Biochemist: The target is a bacterial protein with a limiting CO2-inducible protein B/C beta carbonic anhydrase domain: MKKTYAAFKSHGFHDNNTIAATCICRDEISQSLRSVIKHMWGEAFNLSSLAGMFTAGKTGLKAAMHHAPVVDGKERYIFYAIPHIAIEADGRLGICCREGREEESTACGALNAFQKEMASGKLDLTLHGDDMEQSLLKTRLLRDIPYGHVPDLLELTKITQAAIQADIEHILEAVIQKDKCDYGLAAGIQVHGPKANYVWPAACYVVVNGEKIELNI

The starting design is a 66-residue minibinder: SLNITLEEVEARVYAMTMTVVLTLIVKAYRAIDDLEAEGGGHEREIERLERMLDVLETRFLYMLAN

Predicted starting complex, target first:
């Protein structure tokens, strides 16, 4: 995270001119990452639901943009798209036991439930009003899974990261005024291992004056 | 322990699944932490684990981005 923050700062994004926005799972084990992001930027809006899925949409993004400072004629945003997964030392996905913790870490519960449903062959795609976030998660992610393929939890987490990123990018194209707004995006996977949490980047870039610049992190 | 050598990783990393690559990464980090907790005398083993991590993380980042 420090390298991405330094790279964003080198392109004019600072805590006094930038609003951070996160698509990070609300799960307790992910809170340390969100807290780090809030510390770096002073404030971070939550744009997500279960697993980090971008449920805030166009209306939610516009509400967050209403709070952005205008500095040197520009609004500045940093977006984080970082779903999470746990792994045991023996390679089992979805659970880890950390030394010094009372309870096992589980991550991501929503993705694990979806993965198991796919693997069972009994996939329910009904939009359930009493479980709408999970229903929308399944419908959205299935668009990016080839017919007849059942990903493991790690592949599903990668698919989720790509879907969150794509959905953010799609809405930004609809709402961003390129002459008034600069933004950055950091996407990756948070892995909860037996000894530590790790974040591996999948994408890191800025768009400044309408020009996309890839950041090498 | 990891039950694989640096040379075997170098030879086989492109045939590994993403889950196998990640499993070896977290095992290598744990092994380094355990050796560092034992104190001095493990510098060669730690160096070889760090080289293994360079290979594995390079592959993992590629698989994650593609």
């Amino acid at each position: 995270m420090k390298k991405t923050y330094a790279a964003f700062k080198s392109h004019g994004f600072h805590d006094n001119n930038t609003i951070a926005a996160t698509c990070i799972c609300r799960d307790e084990i992910s809170q340390s990452l969100r807290s780090v992001i809030k510390h770096m930027w002073g404030e971070a809006f939550n744009l997500s639901s279960l697993a980090g899925m971008f449920t805030a949409g166009k209306t939610g993004l516009k509400a967050a943009m209403h709070h952005a400072p205008v500095v040197d004629g520009k609004e500045r945003y940093i977006f984080y798209a970082i779903p999470h997964i746990a792994i045991e030392a023996d390679g089992r996905l979805g659970i880890c036991c950390r030394e010094g913790r009372e309870e096992e870490s589980t991550a991501c519960g929503a993705l694990n439930a979806f993965q198991k449903e796919m693997a069972s062959g009994k996939l329910d795609l009904t939009l359930h009003g009493d479980d709408m976030e999970q229903s929308l998660l399944k419908t959205r992610l299935l668009r990016d899974i080839p017919y007849g393929h059942v990903p493991d939890l790690l592949e599903l987490t990668k698919i989720t990261q790509a879907a969150i990123q794509a959905d953010i990018e799609h809405i930004l194209e609809a709402v961003i005024q390129k002459d008034k707004c600069d933004y950055g995006l950091a996407a990756g996977i948070q892995v909860h291992g037996p000894k530590a949490n790790y974040v591996w980047p999948a994408a890191c870039y800025v768009v400044v004056n309408g020009e996309k610049i890839e950041l090498n992190i | 322990s990891l039950n694989i050598t640096l040379e075997e990783v170098e030879a086989r990393v492109y045939a590994m699944t993403m889950t196998v690559v990640l499993t070896l990464i977290v095992k290598a980090y744990r092994a380094i932490d355990d050796l560092e907790a034992e104190g001095g005398g493990h510098e060669r083993e730690i160096e070889r684990l760090e080289r293994m991590l360079d290979v594995l993380e390079t592959r993992f980042l590629y698989m994650l981005a593609n």

How does it sit?

Structural biologist: The structures and outcomes here are predictions, so real binding may differ. The binder lays its second and third helices against the target. On helix 2, Met18 and Leu22 cover the target's Leu154, Thr19 hydrogen-bonds to its Asp152, and Asp34 forms a salt bridge with its Lys195. On helix 3, Phe60, Leu61 and Leu64 gather around the target's Trp200.

Biochemist: Each round edits the best binder so far, the incumbent, and is judged against it. What does Lys27Arg do?

Structural biologist: It is expected to help, and it is carried forward. On helix 2, the lysine only grazes the target's loop residues Ala89 and Asp90. Arginine rests against Ala89 and hydrogen-bonds to its backbone, which plausibly suits the donor-rich guanidinium group. Binder Asp33 also gains contact with target Lys195.

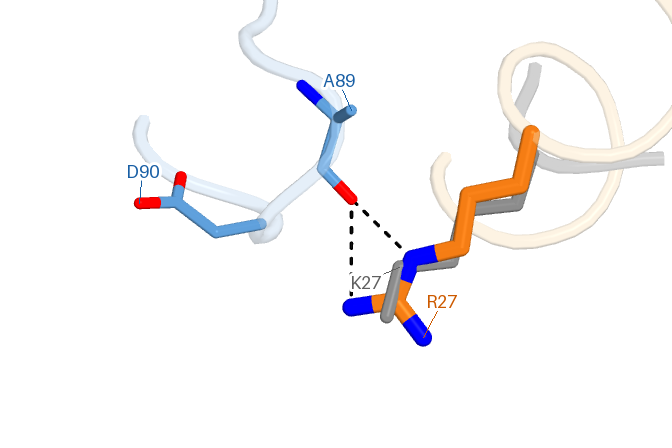
Lys27Arg beside target Ala89 and Asp90, with the old side chain gray, the new one orange and target residues blue. These views use one predicted model apiece and draw its polar contacts as dashes; the discussion ignores those that don't recur across predictions.

Biochemist: What about Met18Asn?

Structural biologist: That is expected to hurt badly. Methionine lies against Leu154 and Lys158 on a helical part of the target, whereas the asparagine variant has no reliable placement. A short, polar amide probably cannot cover those carbon-rich side chains.

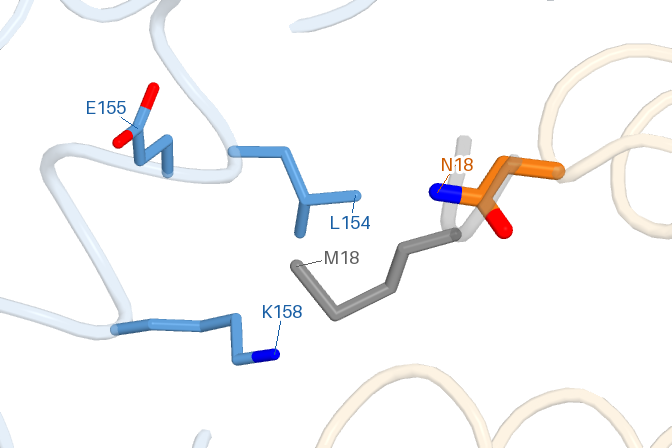
Met18Asn with target Leu154, Glu155 and Lys158.

Biochemist: And Asn66Tyr, at the binder's C-terminus?

Structural biologist: It is expected to hurt a great deal. Asparagine just brushes target Lys158. Tyrosine finds no lasting partner, and the binder sits differently. The local contacts do not explain so large an effect.

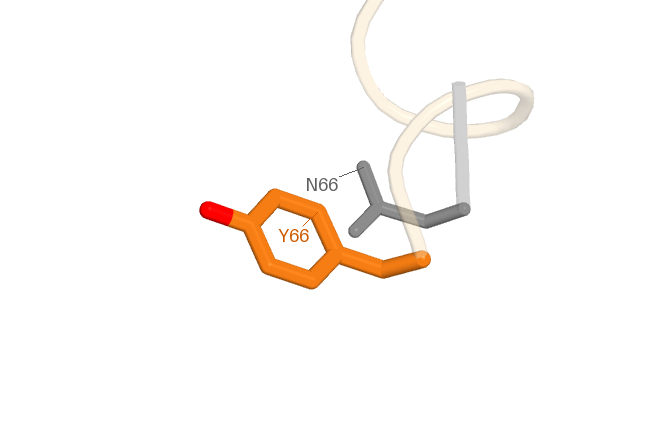
Asn66Tyr, with the old binder laid onto the new pose.

Biochemist: How does Thr19Ser fare?

Structural biologist: Expect it to hurt severely. Threonine touches target Leu93 while hydrogen-bonding to Asp152, and with serine the binder's position becomes uncertain. Serine keeps the hydroxyl, so the missing methyl group may matter, either for packing or for orienting that bond.

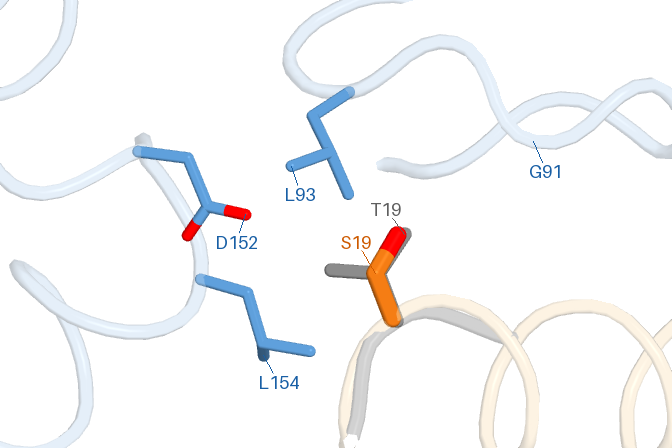
Thr19Ser laid onto the earlier pose, with target Gly91, Leu93, Asp152 and Leu154.

Biochemist: What happens with Ala65Arg, at the end of helix 3?

Structural biologist: This edit is expected to help, and it joins the incumbent. Alanine hardly reaches target Ala202. Arginine lies against it and hydrogen-bonds to the backbone of the target's Pro201 and Ile217. Its length apparently brings donors to carbonyls that alanine cannot engage.

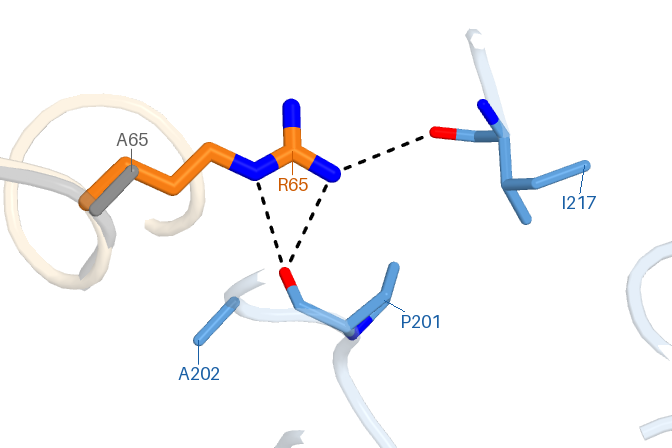
Ala65Arg with target Pro201, Ala202 and Ile217.

Biochemist: What does Met18Glu do?

Structural biologist: It is expected to hurt, so methionine stays. Glutamate keeps contact with target Lys158 and adds a salt bridge to it, but gives up Leu154. Binder Thr19 also loses its bond to target Asp152. The charge pair seems a poor trade for nonpolar coverage.

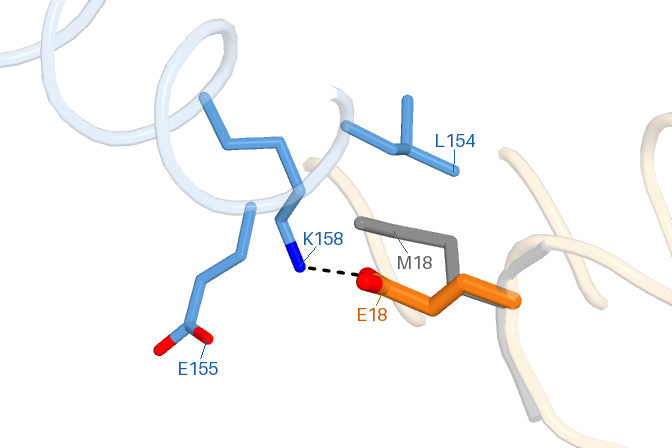
Met18Glu with target Leu154, Glu155 and Lys158.

Biochemist: And Glu45Asp?

Structural biologist: Little change is expected, and the incumbent stands. Neither side chain at this helix 3 position has a persistent contact with the target, and the charge is preserved.

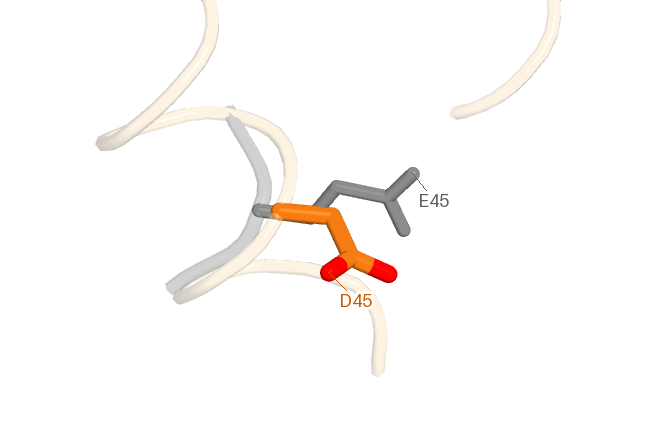
A close-up of Glu45Asp on the binder.

Biochemist: How does the round with Arg27Leu go?

Structural biologist: Leucine is expected to hurt greatly. Arginine holds target Ala89 through packing and a backbone hydrogen bond, while this variant cannot be placed with confidence. Leucine's side chain has no donor, suggesting that this loop prefers a long, polar partner.

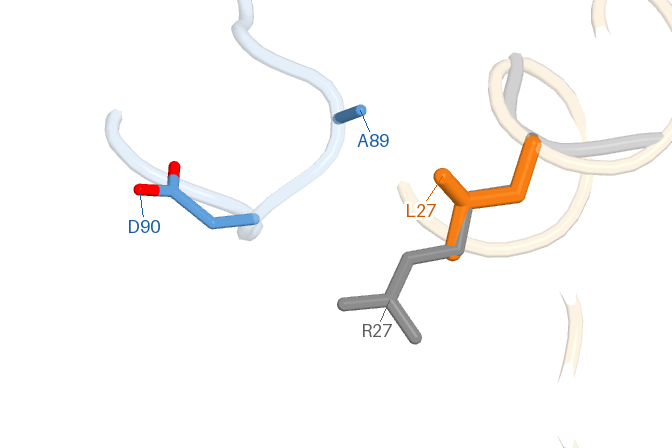
Arg27Leu laid onto the earlier pose, near target Ala89 and Asp90.

Biochemist: What about Tyr29Gln, further along helix 2?

Structural biologist: It should be roughly neutral, and tyrosine is retained. The ring leans on target Tyr198, which glutamine only skims. Binder Leu22, Val26 and Arg27 also lose packing against target Trp200, Ile87 and Ala89, respectively. Those particular contacts appear to be dispensable here.

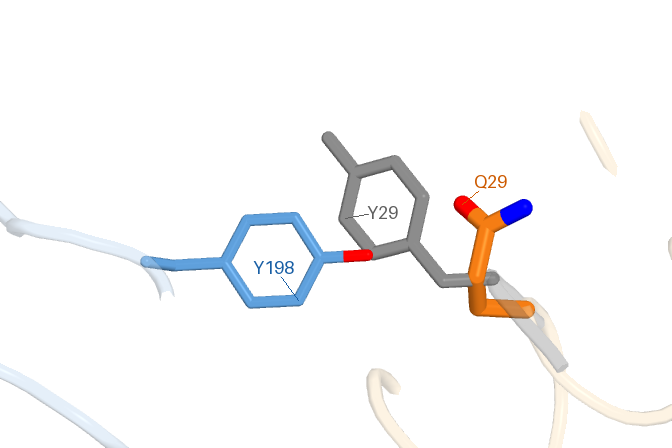
Tyr29Gln beside target Tyr198.

Biochemist: On helix 3, what comes of Leu61Trp?

Structural biologist: It is expected to hurt. Leucine touches both Trp200 and Pro201 on a target strand. Tryptophan keeps Pro201 and hydrogen-bonds to its backbone, but leaves Trp200. Binder Arg65 also exchanges its bonds to the target backbone at Pro201 and Ile217 for one at Ala202. The bulky ring may be disturbing its neighbor.

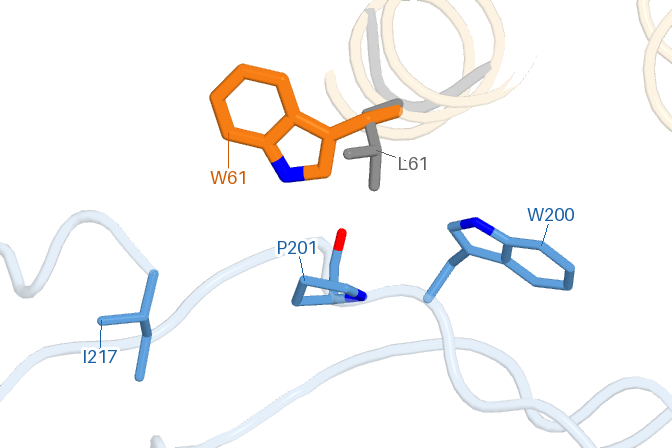
Leu61Trp with target Trp200, Pro201 and Ile217.

Biochemist: And Leu61Tyr?

Structural biologist: That too is expected to hurt, so leucine remains. Tyrosine keeps target Pro201 but loses Trp200, binder Arg65 makes the same exchange, and binder Phe60 comes away from target Ile189. Both results suggest that leucine fits this space better than a large aromatic ring.

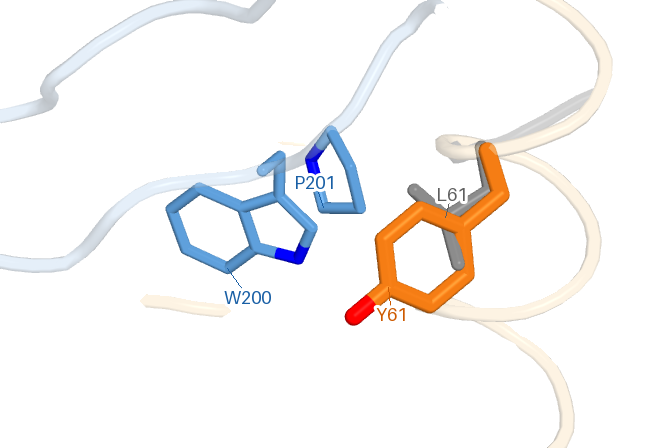
Leu61Tyr with target Trp200 and Pro201.

Biochemist: What does Arg30Asp do on helix 2?

Structural biologist: The charge reversal is expected to help, giving a new incumbent. Both residues lie against target Lys195, so a negative side chain plausibly relieves repulsion, although no salt bridge appears at this position. Binder Val26 gains contact with target Tyr198, while binder Arg27 loses its packing against target Ala89.

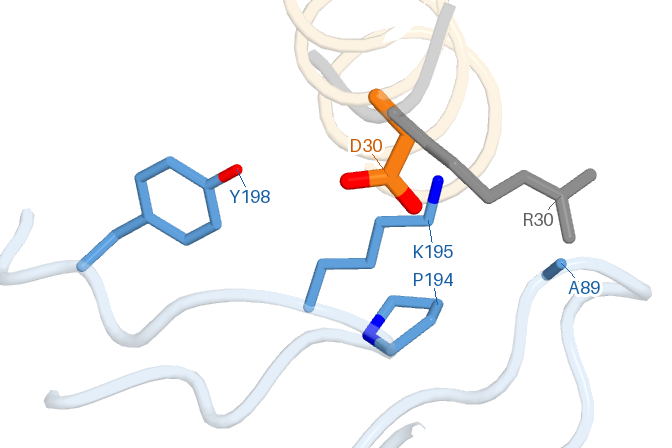
Arg30Asp with target Ala89, Pro194, Lys195 and Tyr198.

Biochemist: How about Thr19Leu?

Structural biologist: It is expected to hurt sharply. Leucine meets target Asp90, abandoning threonine's contact with Leu93 and its bond to Asp152. Binder Phe60 and Leu61 also lose target Ile189 and Trp200, respectively. Taken with serine, this suggests the site needs both threonine's hydroxyl and its compact, branched shape.

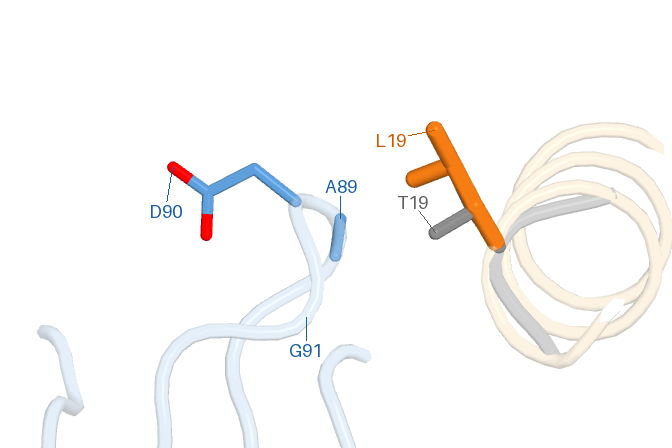
Thr19Leu near target Ala89, Asp90 and Gly91, with the old binder laid onto the new pose.

Biochemist: What is the effect of Leu64Ala?

Structural biologist: Expect this one to hurt a lot. From helix 3, leucine nestles among the target's Lys158, Ile189, Trp200 and Ala202. With alanine, no dependable arrangement emerges, probably because a methyl group leaves that largely nonpolar patch unfilled.

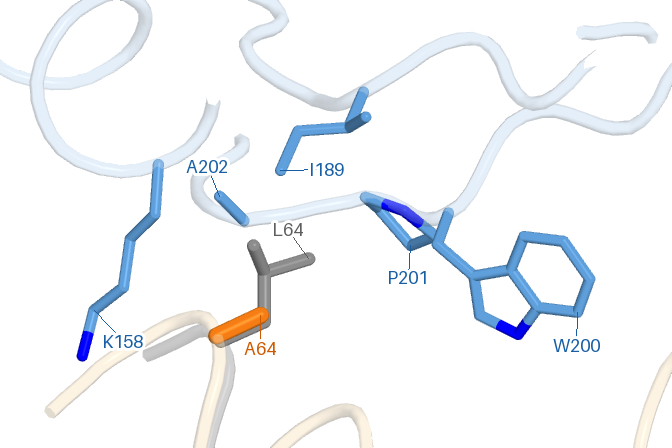
Leu64Ala with target Lys158, Ile189, Trp200, Pro201 and Ala202.

Biochemist: And Val26Leu, on helix 2?

Structural biologist: The larger residue is expected to hurt. In the incumbent, valine fits against the target's Ile87, Pro194 and Tyr198. Leucine keeps Ile87 and Tyr198 but loses Pro194, and binder Phe60 loses target Ile189. The extra length may shift how the helices rest.

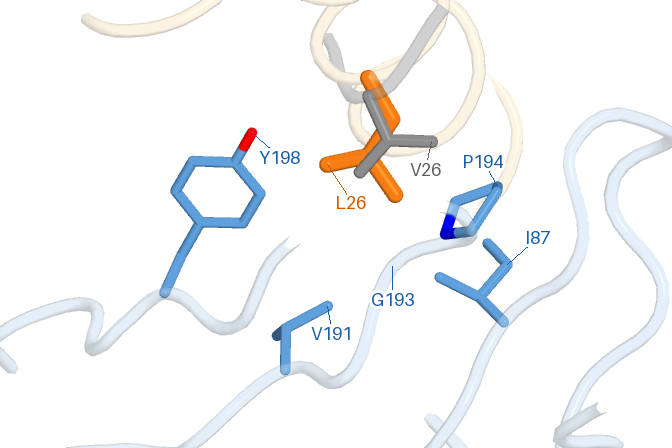
Val26Leu with target Ile87, Val191, Gly193, Pro194 and Tyr198.

Biochemist: What happens with Thr23Arg?

Structural biologist: It is expected to hurt heavily. Threonine, on helix 2, sits against Gly91 in a target loop. Arginine only glances off target Ala89, and the binder adopts another pose. Glycine allows a close approach, which likely leaves too little room for a long side chain.

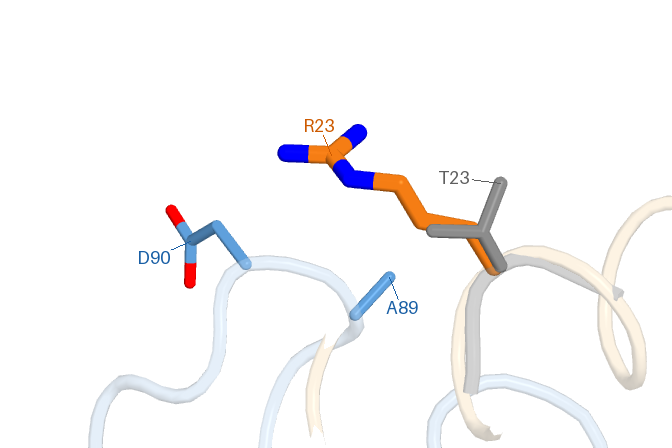
Thr23Arg near target Ala89 and Asp90, with the old binder laid onto the new pose.

Biochemist: How does Arg65Ile compare?

Structural biologist: Isoleucine is expected to hurt badly. The incumbent's arginine bonds to the backbone of target Pro201 and rests on Ala202. The variant sits differently, with isoleucine against target Trp200 and its own backbone bonding to target Lys158. Those contacts apparently cannot replace arginine's reach and side-chain hydrogen bonding.

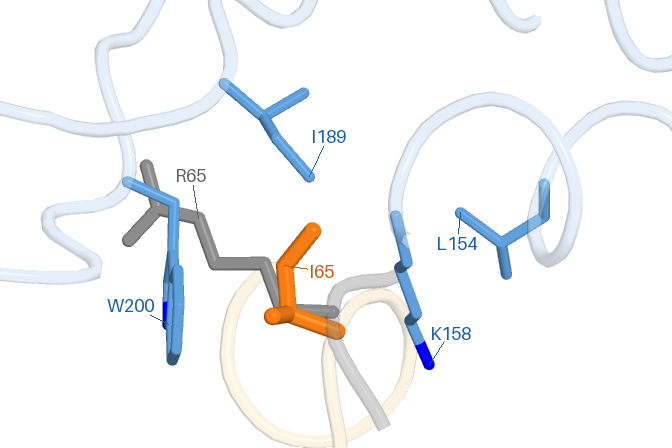
Arg65Ile with target Leu154, Lys158, Ile189 and Trp200, the old binder laid onto the new pose.

Biochemist: And Asn66Trp?

Structural biologist: It is expected to hurt severely, so asparagine stays. Either residue makes only marginal contact with target Lys158, yet the pose changes, as it does with tyrosine. A large aromatic at the terminus might favor a competing arrangement, but the contacts leave the cause unclear.

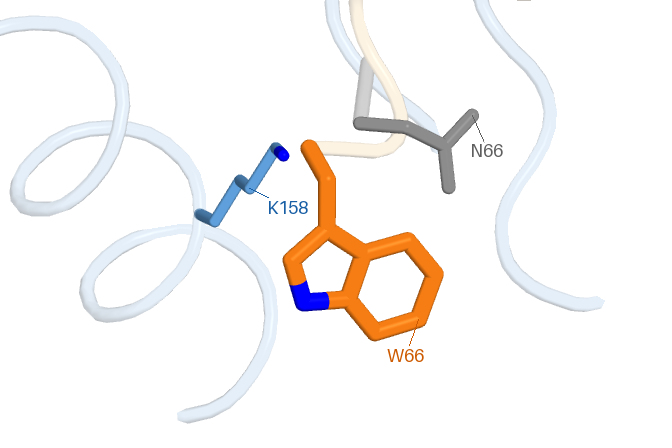
Asn66Trp near target Lys158, with the old binder laid onto the new pose.

Biochemist: Which design comes out best overall?

Structural biologist: The one carrying Lys27Arg + Arg30Asp + Ala65Arg, edits that together are expected to help greatly relative to the start: SLNITLEEVEARVYAMTMTVVLTLIVRAYDAIDDLEAEGGGHEREIERLERMLDVLETRFLYMLRN

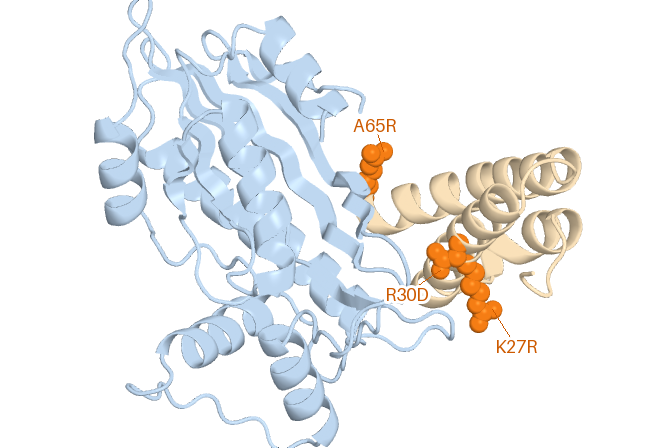
The whole final complex, with the target pale blue, the binder pale orange and side chains that differ from the start as orange spheres.

Biochemist: So what does this target want from a binder?

Structural biologist: The predictions favor a closely fitted nonpolar center. On binder helix 2, that means Met18 against the target's Leu154 and Lys158, and compact Val26 against its Ile87, Pro194 and Tyr198. On helix 3, it means leucines at 61 and 64 around target Trp200. Binder Leu22, Ile25 and Phe60 complete this surface, though no round varies them.

Around that center, they favor specific polar partners. Binder Thr19 offers a hydroxyl to target Asp152, and small Thr23 fits against target Gly91. Arginines at binder positions 27 and 65 reach the target backbone at Ala89 and Pro201, while acidic residues at 30 and 34 face its Lys195. Binder positions 29 and 45 tolerate the substitutions tried.

In the binder, the predictions argue against asparagine or glutamate at 18, serine or leucine at 19, extra bulk at 23, 26 or 61, and trimming Leu64. They also disfavor aliphatic replacements for the arginines at 27 and 65, and large aromatic rings at 66.